# Reading a nanobody interface on Halogranum thioredoxin

A tryptophan sits just ahead of the two active-site cysteines of Halogranum thioredoxin, offering its broad ring to a binder. Our nanobody covers this residue, the neighbouring loops and the edge of a strand.

Target sequence: MTVRLKDFYADWCGPCKTQDPILEELEADYPDVSFEKVDVDDEQEIANQYQVRSLPTLIVENDDGVVDRFVGVTQREDIESALKQAGA

Starting nanobody: EVQLVESGGGLVQAGGSLRLSCAASGFPDGKLYDYWYRQAPGKEREWVAAITDKDLTVYADSVKGRFTISRDNSKNTVYLQMNSLKPEDTAVYYCNVNDFIGPLAQKEYWGQGTQVTVSS

Co-folded model of the target and the binder:
Amino acid sequence: MTVRLKDFYADWCGPCKTQDPILEELEADYPDVSFEKVDVDDEQEIANQYQVRSLPTLIVENDDGVVDRFVGVTQREDIESALKQAGA
Amino acid sequence: EVQLVESGGGLVQAGGSLRLSCAASGFPDGKLYDYWYRQAPGKEREWVAAITDKDLTVYADSVKGRFTISRDNSKNTVYLQMNSLKPEDTAVYYCNVNDFIGPLAQKEYWGQGTQVTVSS
């Protein structure tokens, strides 16, 4: 299972900056998970594909599809649970 | 017209409690993912608390264990319960939301703020 976390963000999004250090800690602890940052101002088509409306939005997915979705600043423990559910 | 209105601020002695409200109007879909911020005189605005679409909560270290964020979707209102208040909690408190894909022209919305003053 390839586990991916998509972090939808924008430079104008203050809460996204609050989310960043939480994701950096997780990335260090989960080297087999692909952490992908998606700038919604540059990647509007991808944001539309995932129906992202508000920021930050975190999407955890694997080869079977989307496993979990969080809208808003999300603490490590909740993200980590979704990563493990996806196979991490 | 989209509006966020904070209320519930005031003057309180250290150790006391206040409950702030952020009432939202003009958001036709009613799905708000709110953030509370505060700004003390001479300081930059700082994040305080957040609530996700799944009612999951997260807090800044300076308020963890003392503040509780919650939501009442039937009233389009988010609350910040502030307990064990300290003088360093003195600030203007703002709520914030964003909705960059909706029919509204503005992507990020701030309320006008509510003053909280904690005396020793």

Every structure and outcome here is a model's prediction, with no laboratory measurement behind it. Numbering runs sequentially along each chain, without an antibody scheme. Substitutions always belong to the binder, and each candidate is compared with the baseline, the best design so far.

Initially, the binder's CDR1 lies against target Pro15 and the loop from Arg53 to Leu55. CDR2 follows the target strand from Asp68 to Val71, while CDR3 reaches target Trp12 and Arg53.

## Y35W, L56D, E108D

The thing to know about Y35W, L56D and E108D is that together they greatly weaken predicted binding. Binder Tyr35 rests on target Pro15, Gly72 and Val73 and hydrogen-bonds to the Leu55 backbone. Tryptophan lacks its hydroxyl, and binder Asp56 might repel target Asp78, though no reliable pose emerges to confirm either idea.

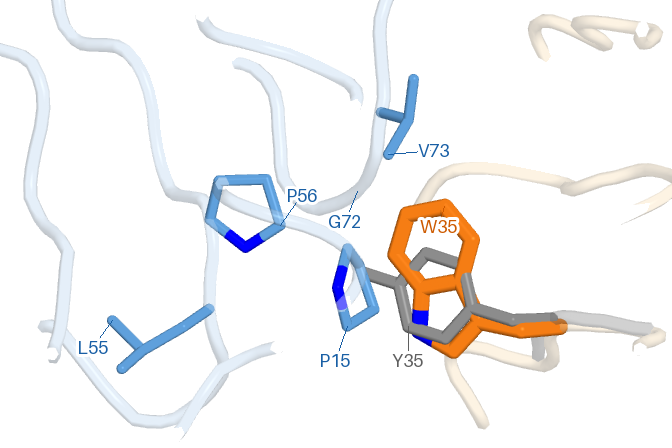
Y35W overlaid on the baseline pose near target Pro15 and Leu55, with the old side chain gray, the new one orange and target residues blue. These views use one predicted model apiece and draw its polar contacts as dashes; the discussion ignores those that don't recur across predictions.

## L56Y, D99Q, I101L

The L56Y, D99Q, I101L mutant should bind far less avidly than the baseline. In CDR3, Asp99 forms a salt bridge with target Arg53, which neutral glutamine cannot reproduce. Binder position 56, beside target Phe70, also grows bulkier. Either could matter, but the new placement is uncertain.

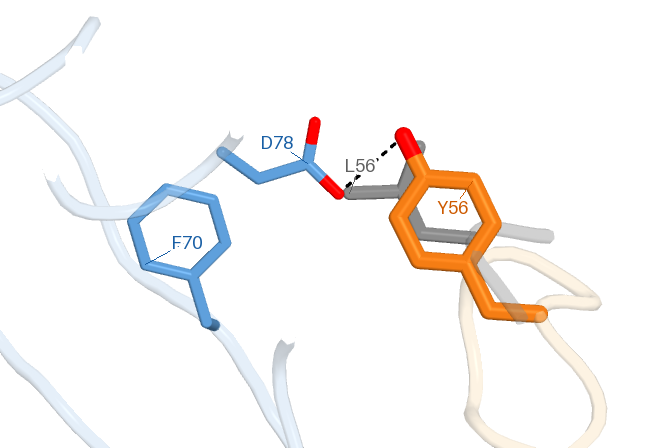
L56Y beside target Phe70 and Asp78.

## D53L, I101L

Computed against the baseline, D53L with I101L is negative for binding. Binder Asp53 pairs backbones with target Val71, and its side chain adds a hydrogen bond that leucine cannot make. Binder Ile101, against target Arg53, changes only in branching. The model settles on no dependable arrangement.

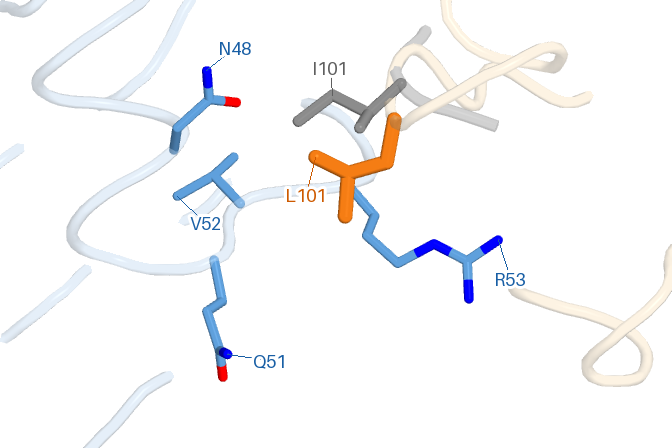
I101L near target Gln51, Val52 and Arg53.

## Y35W, D53Y, F100M

The Y35W, D53Y, F100M variant's engagement with the target likely fades sharply. Binder Phe100 occupies a largely hydrophobic patch including target Trp12, Val40, Val52 and Leu55. Its ring becomes a flexible chain while two other contact residues grow, and without a trustworthy pose we cannot apportion blame.

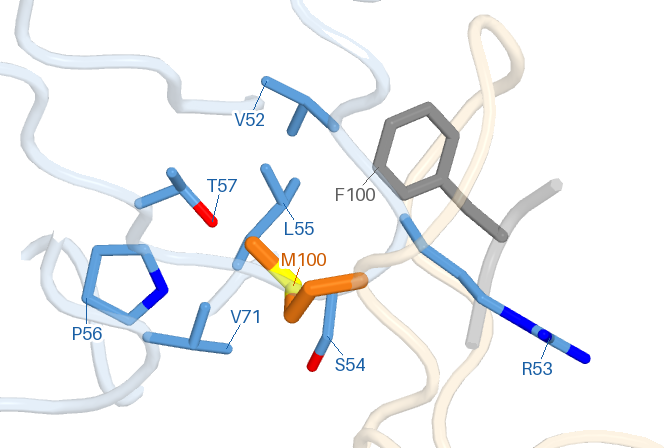
F100M overlaid on the baseline pose near target Val52, Arg53 and Leu55.

## Y33M, Y35R, L56F

Basically, Y33M, Y35R and L56F push predicted binding steeply downward. CDR1 gives up the rings that lie against target Ser54 and Val71 (binder Tyr33) and target Pro15 and Val73 (binder Tyr35). Arginine may bring charge into too nonpolar a spot, though the geometry is unresolved.

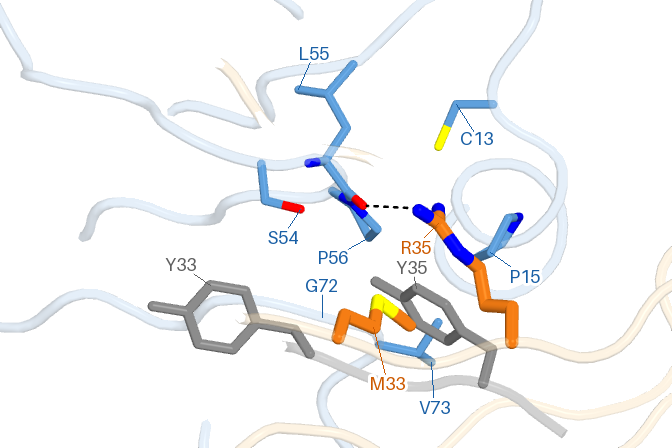
Y35R and Y33M near target Pro15, Ser54 and Val73.

## D53L, F100M

The thing to know about D53L with F100M is that it greatly weakens the modelled interaction. It removes a side-chain hydrogen bond to target Val71 and the ring beside target Trp12. Loosening CDR2 and CDR3 at once may be too much here, and the binder's position becomes unclear.

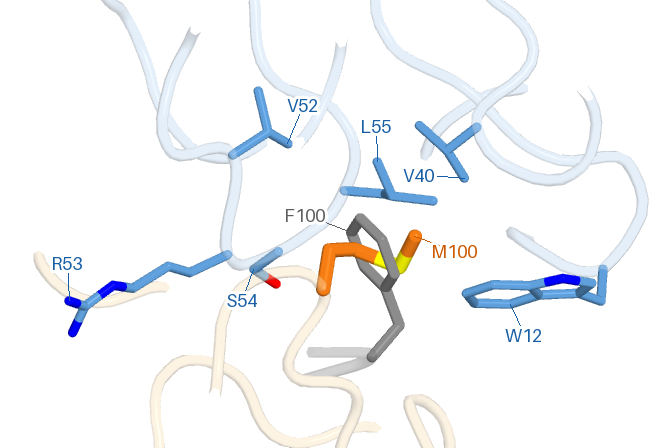
F100M among target Trp12, Val40 and Leu55.

## Y33S, D53L

The Y33S, D53L mutant should bind less avidly than the baseline. Both original residues touch target Val71, so shrinking one and making the other nonpolar alters the same patch twice. No credible pose shows how that patch responds.

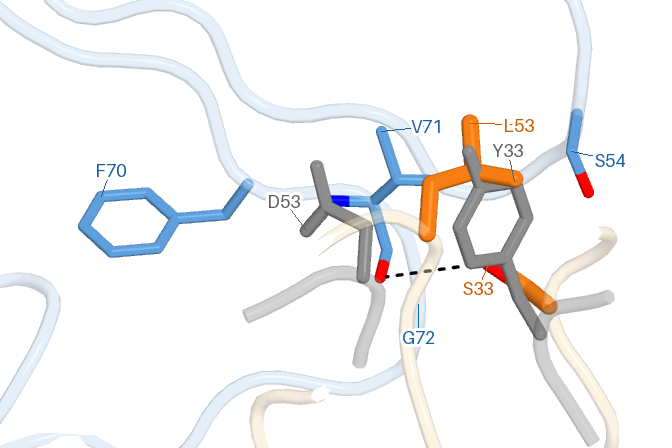
Y33S and D53L near target Ser54 and Val71.

## L56T, T57H

For L56T with T57H, the computed outcome is negative for binding. In CDR2, Leu56 leans on target Phe70 and Asp78, while Thr57 only grazes target Gln75. The shorter threonine may fall short of the Phe70 ring, but the model cannot place this variant securely.

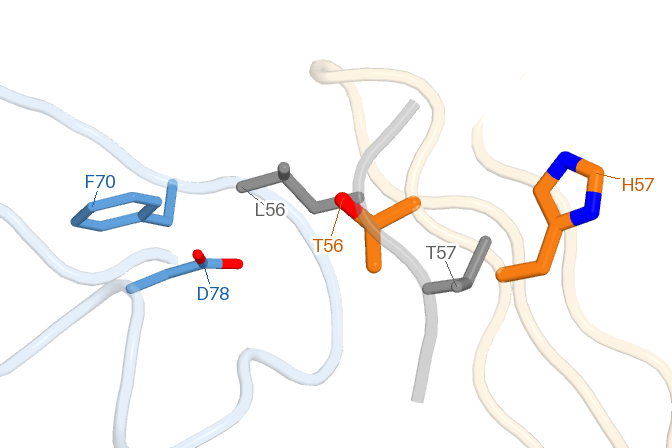
L56T and T57H with target Phe70 and Asp78.

## N96E, N98L, F100M

With N96E, N98L and F100M, engagement likely fades. Binder Asn96 merely brushes target Pro15, but binder Asn98 hydrogen-bonds to target Ser54 and the Leu55 backbone. Leucine has a similar size without the polar amide, a plausible cost, although the resulting contacts are uncertain.

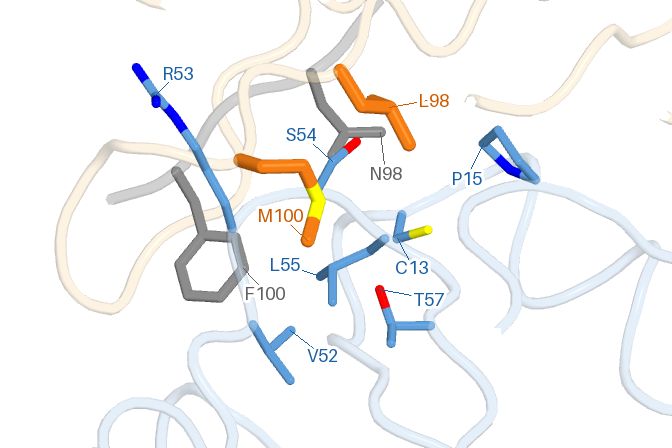
F100M and N98L overlaid on the baseline pose near target Arg53, Ser54 and Leu55.

## Y33S, D53L, I101L

Basically, Y33S, D53L and I101L push predicted binding upward. Binder Ser33 hydrogen-bonds to target Ser54, where tyrosine only made contact. Binder Leu53 loses the side-chain hydrogen bond but keeps its backbone pairing with target Val71, and binder Leu101 reaches target Gln51 and Val52 as well as Arg53.

D53L fared worse with either partner alone, so the benefit appears to depend on the combination. All three enter the baseline.

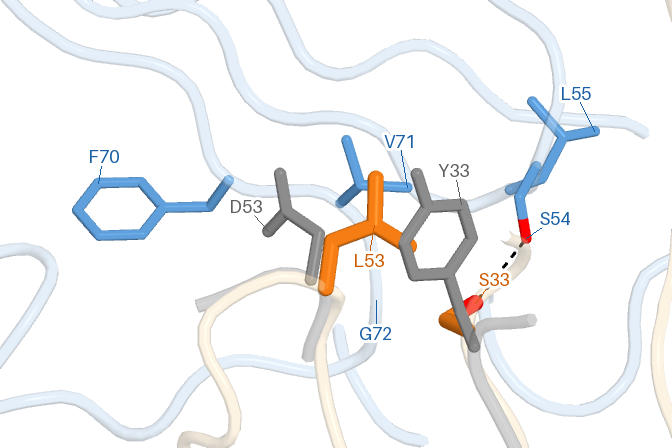
Y33S and D53L beside target Ser54, Phe70 and Val71.

## Y35N, G102M

The thing to know about Y35N with G102M is that it sharply weakens predicted binding. Asparagine is probably too short to replace binder Tyr35's hydrogen bond to target Leu55. Replacing binder Gly102, which skims target Arg53, may also restrict CDR3. No firm pose separates these explanations.

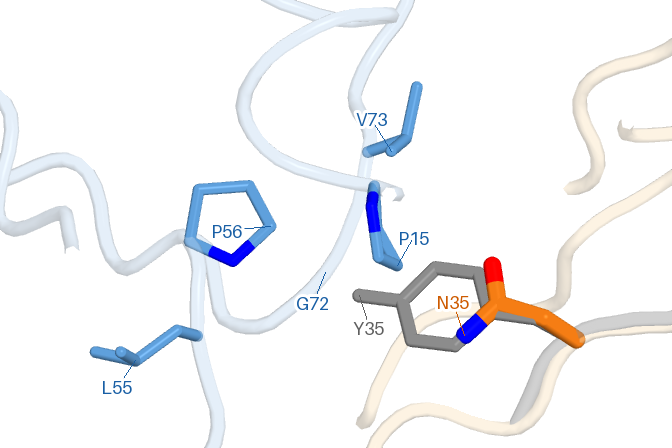
Y35N overlaid on the baseline pose near target Pro15, Leu55 and Val73.

## D29T, G30D, Y35P

The D29T, G30D, Y35P mutant should bind much less avidly than the baseline. CDR1 loses Asp29's salt-bridging charge near target Arg53, though it gains a charge next door. Proline removes binder Tyr35's ring and hydroxyl and may distort the backbone. The complex is left poorly defined.

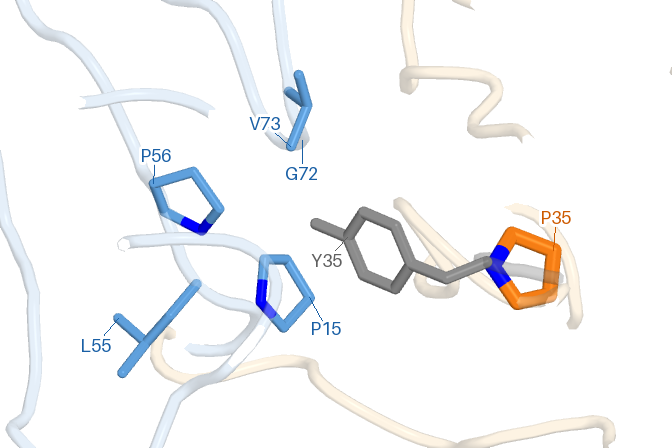
Y35P overlaid on the baseline pose near target Pro15, Leu55 and Val73.

## Y35S, F100Y, E108L

Computed against the baseline, Y35S, F100Y and E108L are strongly negative for binding. Serine probably cannot cover target Pro15 and Val73 as tyrosine does. Binder position 100 gains a hydroxyl in nonpolar surroundings, and binder position 108 loses its charge beside target Trp12. Where this variant sits is unclear.

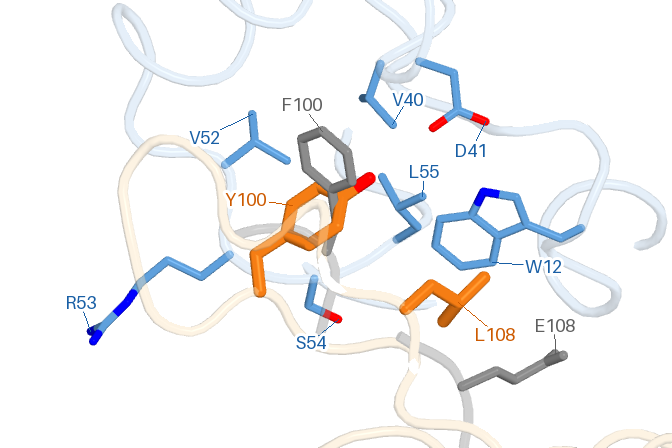
F100Y and E108L near target Trp12, Val40 and Leu55.

## V58F, G102E

The V58F, G102E variant's engagement likely fades markedly, and the nanobody docks differently. Binder Val58 lies against target Val73, Thr74 and Gln75, whereas Phe58 moves to the patch around target Trp12, Val40 and Leu55. Binder Glu102 finds no lasting partner. The ring may be too large for valine's place.

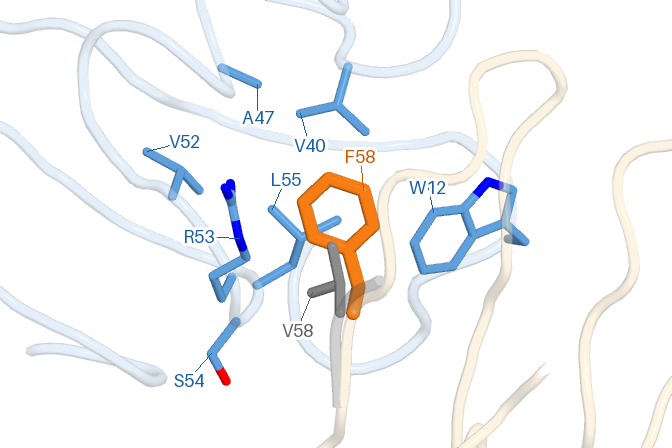
V58F near target Trp12, Val40 and Leu55, with the old binder overlaid on the new pose.

## L53N, L56Q, F100M

Basically, L53N, L56Q and F100M move predicted binding upward. Binder Asn53 restores a side-chain hydrogen bond to the target Val71 backbone. Binder Gln56 keeps leucine's contacts with target Phe70 and Asp78, and its amide may better suit that acidic neighbour. Binder Met100 gives up target Trp12 but adds Val52 and Arg53 contacts.

F100M also appeared in weaker candidates, so context seems to matter. The trio is carried forward, with no single member isolated as the cause.

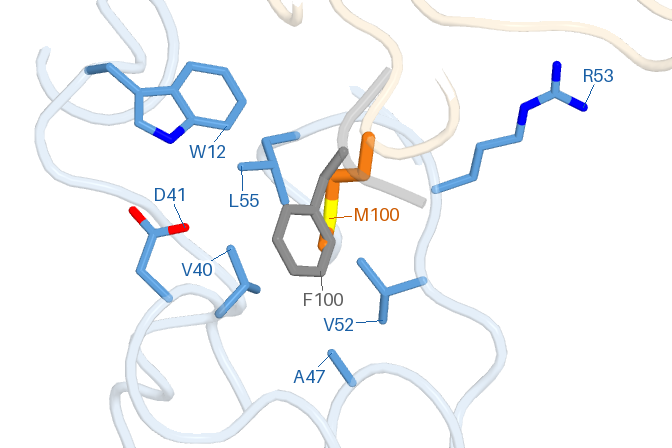
F100M among target Val40, Val52, Arg53 and Leu55.

## N98Y, L101Y

The thing to know about N98Y with L101Y is that it greatly weakens the computed interaction. Binder Tyr98 reaches target Pro15 but loses asparagine's side-chain hydrogen bonds to target Ser54 and Leu55. Binder Tyr101 gains a hydrogen bond to target Asn48, while binder Tyr35 loses touch with target Val73. The new contacts apparently do not repay the losses.

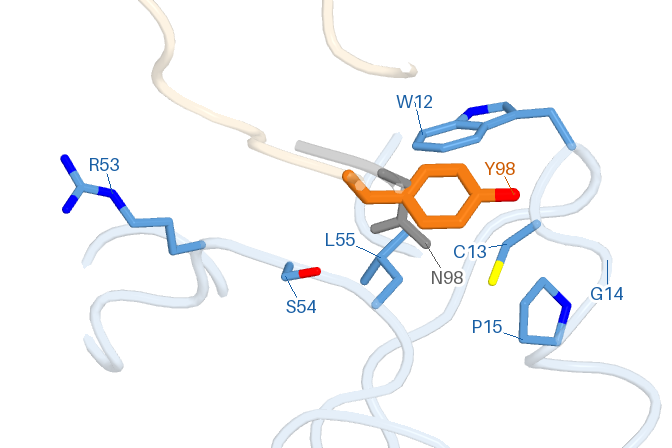
N98Y near target Trp12, Pro15 and Ser54.

## D29E, Y35W, N96S

The D29E, Y35W, N96S mutant should bind far less avidly than the baseline. None of the new residues holds a steady target contact. Binder Asp29 and Asn96 are marginal in this baseline, so losing Tyr35's hold on target Pro15, Val73 and Leu55 is the likeliest cause.

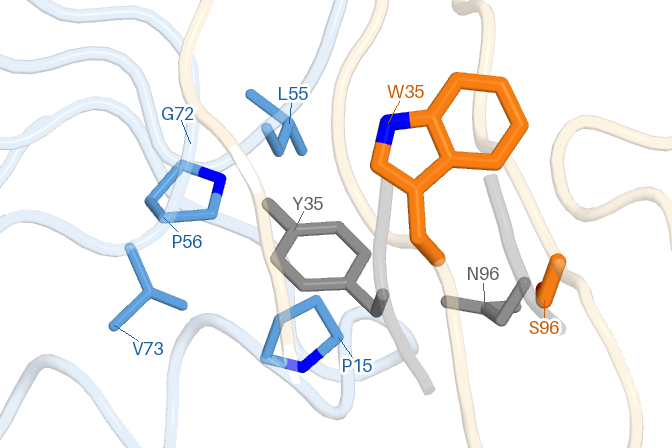
Y35W and N96S with target Pro15, Leu55 and Val73.

## S33R, Y35W, N98R

For S33R, Y35W and N98R, the computed outcome is strongly negative for binding. Three larger side chains replace residues touching target Val71, Pro15 and Leu55, and two bring positive charge toward the loop bearing target Arg53. Crowding and repulsion are plausible, but no convincing pose emerges.

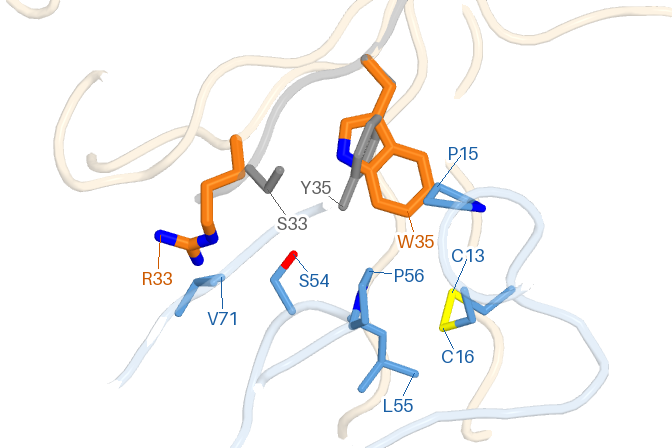
Y35W and S33R overlaid on the baseline pose near target Pro15, Ser54 and Val71.

## D29K, N53L

The D29K, N53L variant's engagement likely intensifies greatly. Binder Asp29 only grazes target Arg53, and Lys29 makes no persistent contact. Binder Leu53 keeps the backbone pairing with target Val71 but gives up asparagine's extra hydrogen bond.

Nearby, binder Lys54 gains contact with target Phe70, and binder Ser33 gains a backbone hydrogen bond to target Ser54. Binder Asn98 loses its side-chain bond to that serine, and binder Lys107 its salt bridge to target Asp41. These trades do not readily explain so large a gain. Both substitutions are kept.

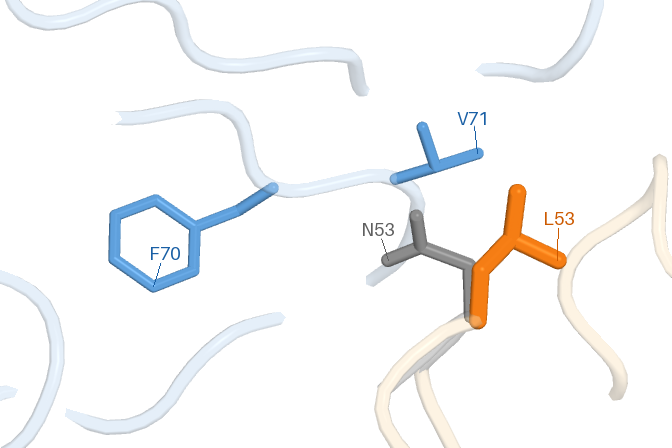
N53L beside target Phe70 and Val71.

## The final design

This last candidate is the best overall. It carries D29K, Y33S, D53L, L56Q, F100M and I101L, has a confidently modelled interface, and is predicted to bind far better than the start.

Final nanobody: EVQLVESGGGLVQAGGSLRLSCAASGFPKGKLSDYWYRQAPGKEREWVAAITLKDQTVYADSVKGRFTISRDNSKNTVYLQMNSLKPEDTAVYYCNVNDMLGPLAQKEYWGQGTQVTVSS

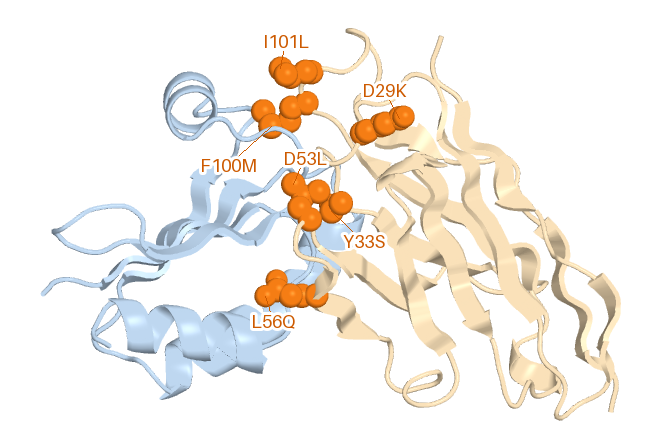
The final complex, with the target pale blue, the binder pale orange and side chains that differ from the start as orange spheres.

## What this target wants

The predictions favor tyrosine at binder position 35, covering target Pro15 and Val73 while hydrogen-bonding to the Leu55 backbone, and a compact amide at binder position 98 for that same backbone. Every candidate replacing either fared worse, though always alongside other substitutions.

Along the target strand, they favor backbone pairing between binder position 53 and target Val71, with leucine serving well in the final context. Binder Lys54 complements target Asp68, binder Gln56 meets target Phe70 and Asp78, and the small, nonpolar binder Val58 fits against target Val73.

Around the target's Arg53 loop, the favored binder combination is a small polar Ser33, an acidic Asp99, and nonpolar Met100 and Leu101. The predictions argue against adding bulk at binder positions 35, 58 and 98, and against judging a substitution from one background, since several that appear in weaker candidates belong to the best design.